Researcher: A phenylalanine, the only one in the target, sits on a helix among leucines and acidic residues. It belongs to YkzI from Bacillaceae, or possibly one domain of that protein.

The target sequence is MKQLMNTSLKKAGEKERTAVLRLEMDYELAVLFEAIEEKNERKMKECKQKLEKIRQELLRLKAL

The starting design, an 83-residue minibinder, is MSEELRKKYESLKSLEDKELDDMIEYVKENFPEEYEAVKGEKDPRRIFAKLYKSSIGAKLVEKYLKNSSPKLDKLYDELMAEV

Predicted structure:
Amino acid sequence: MKQLMNTSLKKAGEKERTAVLRLEMDYELAVLFEAIEEKNERKMKECKQKLEKIRQELLRLKAL
Amino acid sequence: MSEELRKKYESLKSLEDKELDDMIEYVKENFPEEYEAVKGEKDPRRIFAKLYKSSIGAKLVEKYLKNSSPKLDKLYDELMAEV
């Protein structure tokens, strides 16, 4: 369920974008932990890549 | 993945759920019309997502981010470093 990336993220200001990315990070962590328990290595790799992108964007937004 | 990482995730989830519940109670008390629009939703993350699109969204975003605890921020950083 991709609740926040496909809705208002593109229209949000910097503070709203930060909050949306924090919520998406929480969601991707939940998916990652499910994939770890299932030993689904492909999904684990996908989640780690998404989490790294989200973390980098959050760091960029904090530096502004 | 270590058992320590799993416990950190569960602690993080519990702290976030508590903060979201506190914010939802704030909306119920102070913005009842906005709360009425979302009260049928059971998942607090879905409630917050709907409310952030509403006229009070910017206020809720600020309260959620400003109210995160140092423990929550530390757990996020530790999880990101280990995953």
């Amino acid at each position: 369920m991709k609740q926040l990336m496909n809705t208002s993220l593109k229209k949000a200001g910097e503070k709203e974008r930060t909050a949306v990315l924090r919520l998406e990070m929480d969601y991707e962590l939940a998916v990652l932990f499910e994939a770890i328990e299932e030993k689904n290595e492909r999904k684990m790799k996908e989640c780690k890549q998404k989490l790294e992108k989200i973390r980098q964007e959050l760091l960029r937004l904090k530096a502004l | 993945m270590s058992e320590e990482l799993r416990k950190k995730y569960e602690s993080l989830k519990s702290l976030e759920d508590k903060e979201l519940d506190d914010m939802i109670e704030y909306v119920k008390e102070n913005f009842p019309e906005e709360y009425e629009a979302v009260k049928g939703e059971k998942d607090p993350r879905r409630i917050f997502a709907k409310l952030y699109k509403s006229s009070i969204g910017a206020k809720l975003v600020e309260k959620y981010l400003k109210n995160s605890s140092p423990k929550l921020d530390k757990l996020y950083d530790e999880l990101m470093a280990e995953v």

Where does it sit?

Modeller: Across the target's helices, covering Ala19, Val20, Leu23, Leu29 and that phenylalanine, Phe33, with salt bridges to the target's Arg22 and Asp26. Every structure and binding effect here is a computed estimate, untested by experiment. Each mutant carries swaps in the binder and is compared with the incumbent, the best design so far.

Researcher: What does L12K do?

Modeller: It makes a poorer predicted binder. Leu12, in the binder's first helix, only grazes the target's Leu29, and with lysine there is no reliable placement on the target. A charge may be unwelcome beside that nonpolar side chain.

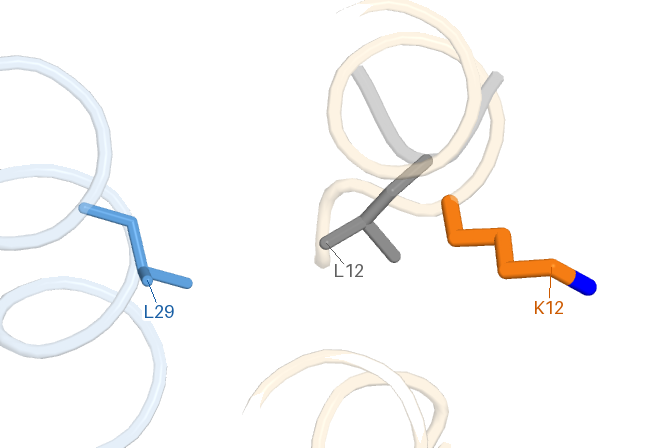
L12K beside the target's Leu29, with the old side chain gray, the new one orange and target residues blue. Here and below, any dashes link polar atoms that lie close in one sampled model; the text goes by what most predictions agree on, which may be fewer bonds.

Researcher: And L5R+R6V+M80F?

Modeller: This is a poorer predicted binder, with an uncertain position. In the incumbent's first helix, Leu5 rests against target Phe33 and Arg6 brushes Phe33 and Glu37; Met80, in its fifth, meets target Leu51. Arginine could spoil a nonpolar contact, or a rigid ring could fit worse than methionine, but the effects can't be separated.

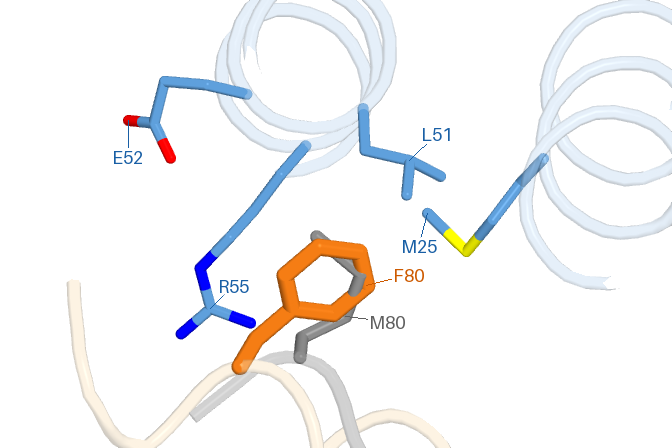
M80F with the target's Met25, Leu51, Glu52 and Arg55.

Researcher: How does V61L fare?

Modeller: Predicted binding is about unchanged, so valine stays. From the binder's fourth helix it touches target Lys15, Glu16 and Ala19. Leucine keeps only Glu16, and binder Leu65 also leaves Ala19, so the longer side chain gains nothing.

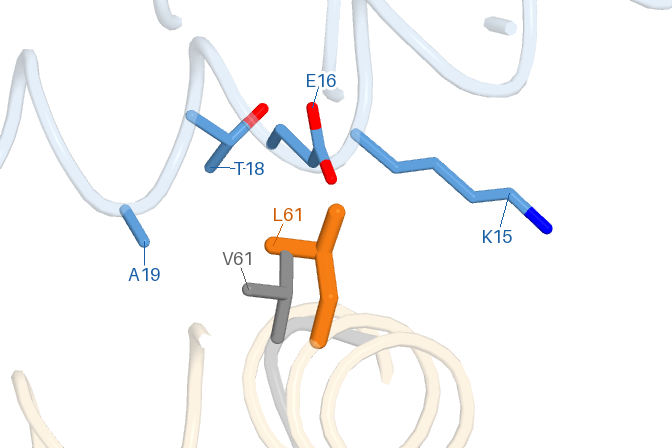
V61L with the target's Lys15, Glu16, Thr18 and Ala19.

Researcher: What about M1W+Y64Q+D73W?

Modeller: The result is a poorer predicted binder that can't be placed with confidence. In the incumbent, Met1 lies against target Phe33 and Ile36, Tyr64 has no lasting contact, and Asp73 pairs with target Arg22. Tryptophan can't form that salt bridge, which is one possible cost among these swaps.

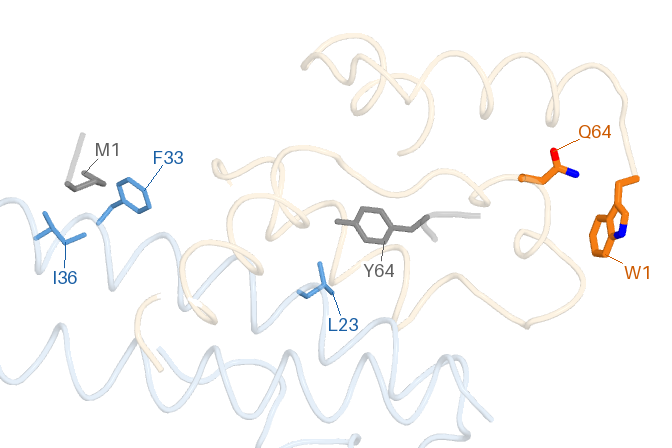
M1W and Y64Q with the target's Leu23, Phe33 and Ile36.

Researcher: Take R46K+A49V+Y52F.

Modeller: That gives a poorer predicted binder, without a dependable arrangement. All three sit in the binder's third helix, where only Tyr52 steadily touches the target, at Val20. Losing its hydroxyl or adding bulk at position 49 might matter, but neither is isolated.

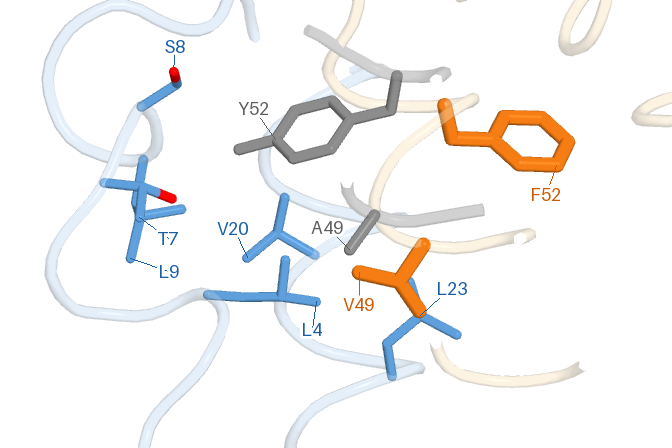
Y52F and A49V with target residues including Val20 and Leu23.

Researcher: What happens with Y64D?

Modeller: It is neither a better nor a poorer predicted binder, and isn't kept. The binder's loop residue Tyr64 has no stable partner on the target, so its ring may be dispensable, although the mutant's placement is uncertain.

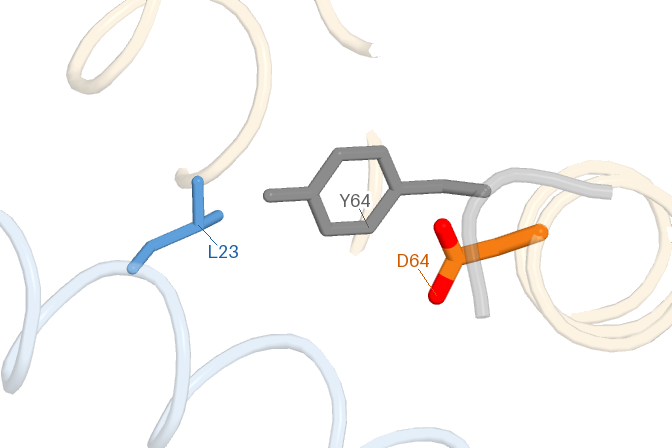
Y64D with the target's Leu23.

Researcher: And Y52W+Y64L+L79Q?

Modeller: Here we get a poorer predicted binder whose docking is unresolved. Binder Tyr52, against target Val20, becomes bulkier, and the loop tyrosine changes again. Leu79, on the binder's fifth helix, normally covers target Leu29 and Phe33. Polar glutamine seems ill suited there, though any of the swaps could contribute.

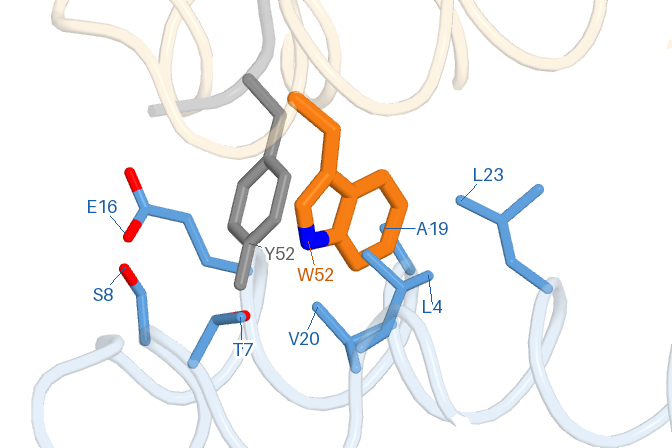
Y52W with target residues including Glu16, Ala19, Val20 and Leu23.

Researcher: What comes of E62D+L72I+E82Q?

Modeller: A better predicted binder, which becomes the incumbent. In the binder's fourth helix, Glu62 hardly reaches target Lys15, whereas the shorter Asp62 lies against it and forms a salt bridge. In the fifth, Ile72 loses leucine's faint contact with target Arg22, and position 82 remains unengaged. Binder Asp73 switches from target Arg22 to Arg55, while binder Tyr52 gains target Leu23 and binder Leu65 gains Arg22. The new charge pair may help, but the credit belongs to the set.

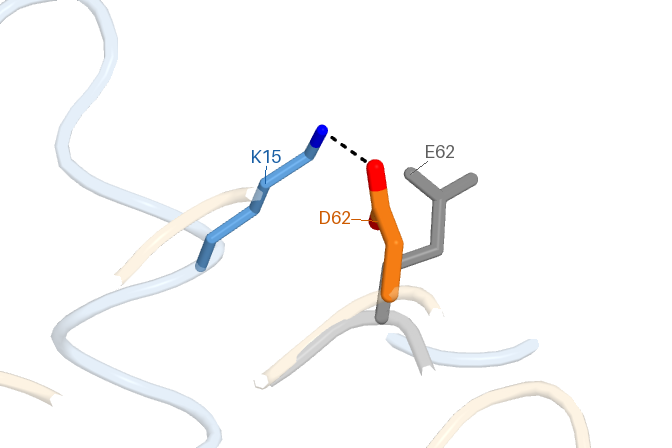
E62D with the target's Lys15.

Researcher: How about K74E?

Modeller: This mutant is a better predicted binder and takes over as incumbent. Neither side chain at this fifth-helix position steadily touches the target. Elsewhere, binder Leu20 gains target Leu23 and binder Val61 gains target Glu16 and Ala19, while binder Tyr52 leaves Ala19 and Leu23, and Asp62 lies less closely against target Lys15. The charge reversal may act indirectly, perhaps favoring the approach to target Arg22 and Arg55.

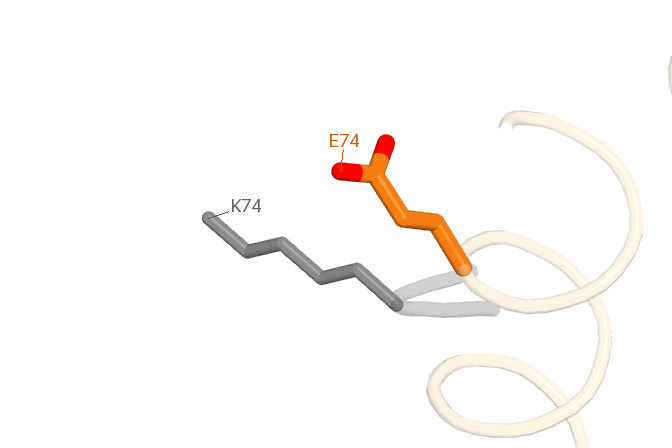
K74E, with no target residue close enough to draw.

Researcher: What does A58R give?

Modeller: A far poorer predicted binder, with no trustworthy placement. Ala58, in the binder's fourth helix, has no steady target contact in the incumbent. A long, charged arginine may not fit where a methyl group does, but the contacts don't establish that.

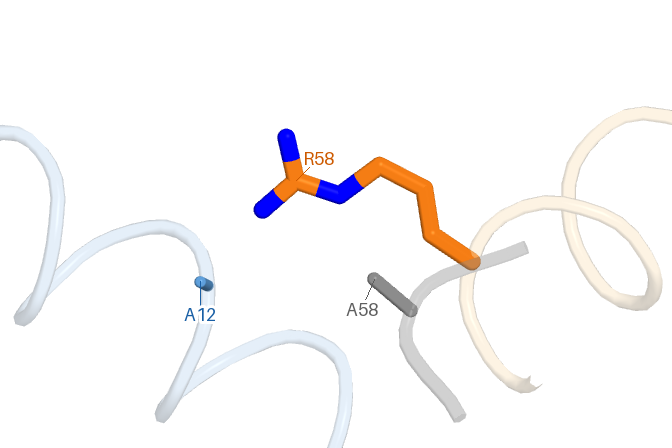
A58R with the target's Ala12.

Researcher: And D77E?

Modeller: The two are comparable predicted binders, so aspartate stays. Asp77, on the binder's fifth helix, forms a salt bridge with target Arg55. Glutamate preserves it and also lies along the arginine, suggesting that either acid serves.

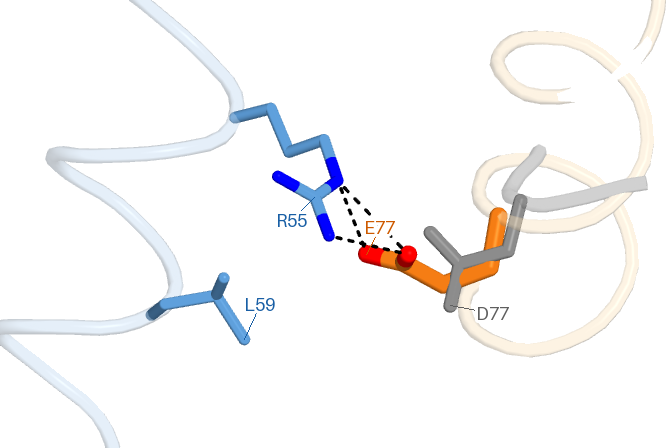
D77E with the target's Arg55 and Leu59.

Researcher: Where does L15E+F48M+Y76F land?

Modeller: It is a better predicted binder and the new incumbent. Binder position 15 makes no steady contact before or after. In the third helix, Met48 keeps phenylalanine's contact with target Leu23 but drops Ala19. In the fifth, Phe76 gives up tyrosine's hydrogen bond to the backbone of target Leu51, retains contact with Met25, Leu51 and Arg55, and adds Leu29. A plain ring plausibly suits that largely nonpolar pocket, though no swap is isolated.

The binder also shifts. Its Arg6, Tyr9 and Asp43 gain target Phe33, Ala30 and Tyr27 respectively, while its Leu5 leaves Phe33, and its Tyr9 and Leu12 leave Leu29.

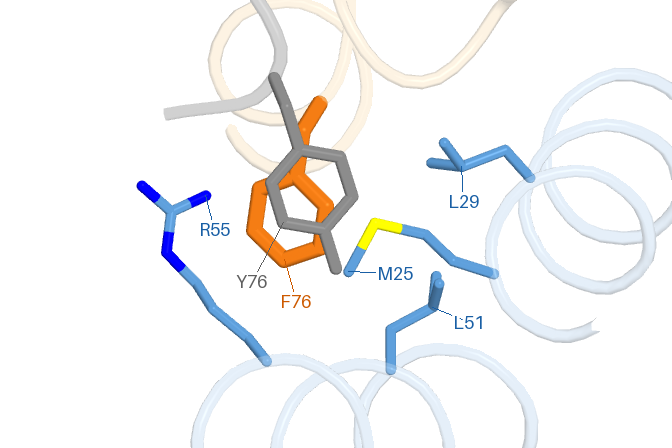
Y76F with the target's Met25, Leu29, Leu51 and Arg55.

Researcher: What of L75G?

Modeller: That one is a far poorer predicted binder. Neither residue steadily contacts the target, yet the binder moves: its Arg6 leaves target Phe33 and its Glu16 leaves target Asp26, while new contacts form with target Asp26, Leu29 and Leu58. Glycine tends to destabilize helices, so it may loosen the fifth helix, which holds Phe76.

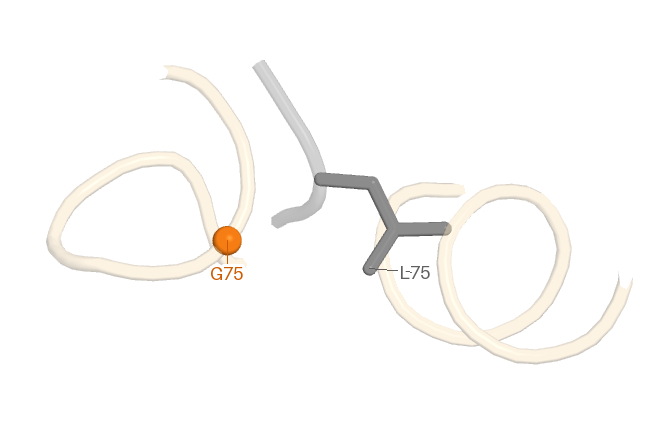
L75G, with no target residue close enough to draw.

Researcher: And L20M+A58G+L79Y?

Modeller: Together they make a far poorer predicted binder. Binder Met20 only skims target Leu23, where leucine sits snugly, and the larger Tyr79 meets target Leu32 instead of Leu29. Gly58 preserves the backbone hydrogen bond that Ala58 now makes to target Glu16. The binder shifts, gaining hydrogen bonds to target Asp26 but losing side-chain packing there and at Ile36. Disrupted nonpolar contacts could explain the drop, as could another glycine in a helix.

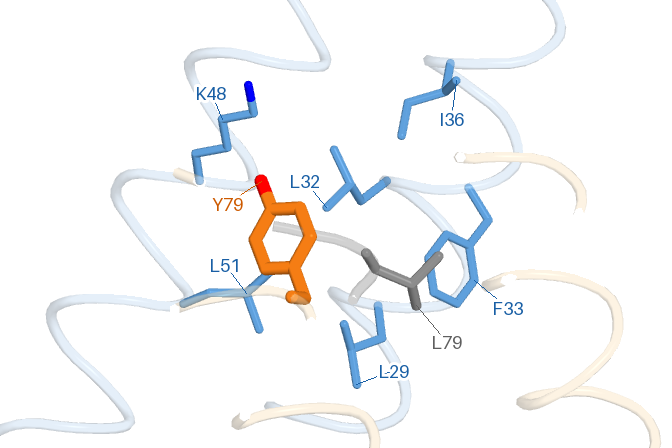
L79Y with target residues including Leu29, Leu32, Phe33 and Ile36.

Researcher: How does N67K compare?

Modeller: It is a far poorer predicted binder. Neither residue in this binder loop holds a target contact, though binder Leu20 loses target Leu23 and binder Val83 loses target Leu32. Asparagine may help shape the loop; the contacts alone don't explain so large a fall.

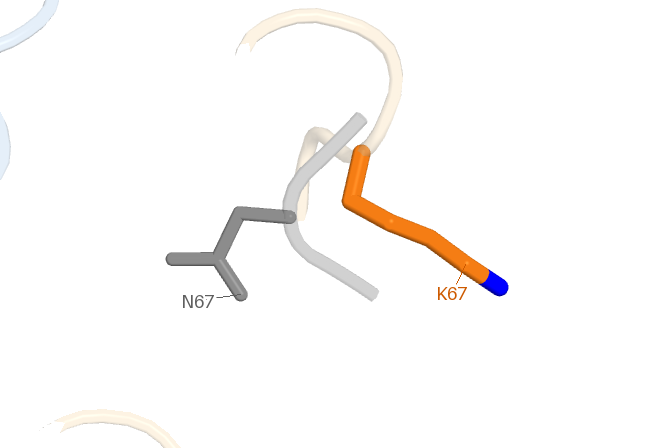
N67K, with no target residue close enough to draw.

Researcher: What about E10L?

Modeller: As a predicted binder it is about level with the incumbent, which stays. Glu10, in the binder's first helix, has no regular partner. Leucine reaches target Phe33, but binder Tyr9 loses target Ala30, perhaps offsetting the gain.

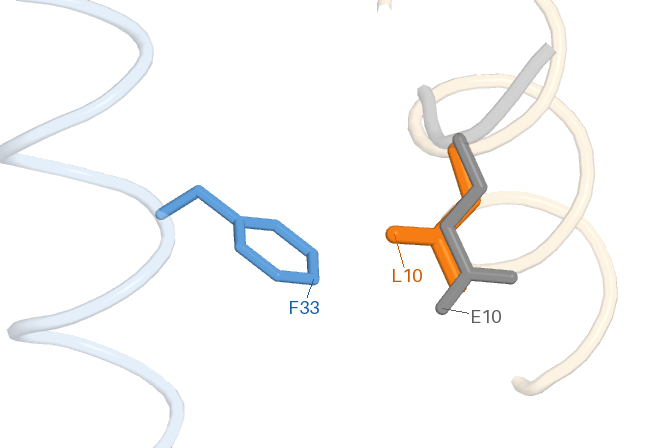
E10L with the target's Phe33.

Researcher: Which design is best overall?

Modeller: The one carrying L15E+F48M+E62D+L72I+K74E+Y76F+E82Q. It is a far better predicted binder than the start, with a confidently modelled interface.

Its sequence is MSEELRKKYESLKSEEDKELDDMIEYVKENFPEEYEAVKGEKDPRRIMAKLYKSSIGAKLVDKYLKNSSPKIDELFDELMAQV

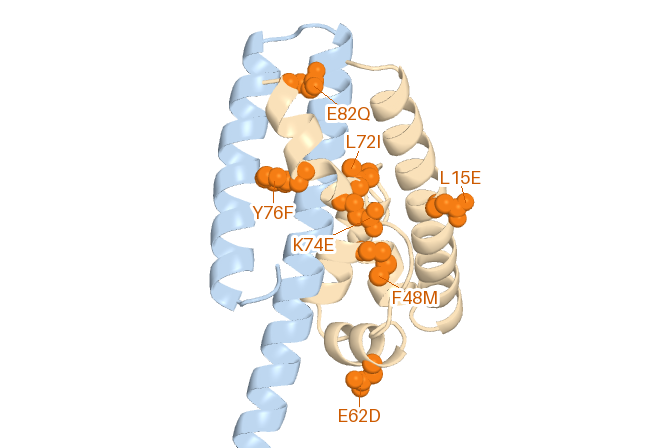
The final complex, with the target pale blue, the binder pale orange and side chains that differ from the start as orange spheres.

Researcher: So what does this target want from a binder?

Modeller: The predictions favor nonpolar cover for its nonpolar surface. Binder Phe76 sits among target Met25, Leu29, Leu51 and Arg55, flanked by binder Ile72, Leu79 and Met80. Binder Leu20, Met48, Ala49 and Tyr52 surround target Leu23, while binder Met1, Arg6 and Tyr9 cover target Phe33. Many of these roles rest on modelled contacts or combined swaps.

They also favor complementary charges nearby: acids at binder 73 and 77 for target Arg22 and Arg55, bases at binder 6 and 53 for target Glu37 and Glu24, and glutamate over lysine at binder 74.

They argue against lysine at binder 12 or 67, arginine at 58, glycine at 75 and, less certainly, replacing Leu79 with glutamine or tyrosine. Extra contact from binder 10 or 77 brings no clear predicted gain, while positions that never steadily touch the target can matter greatly.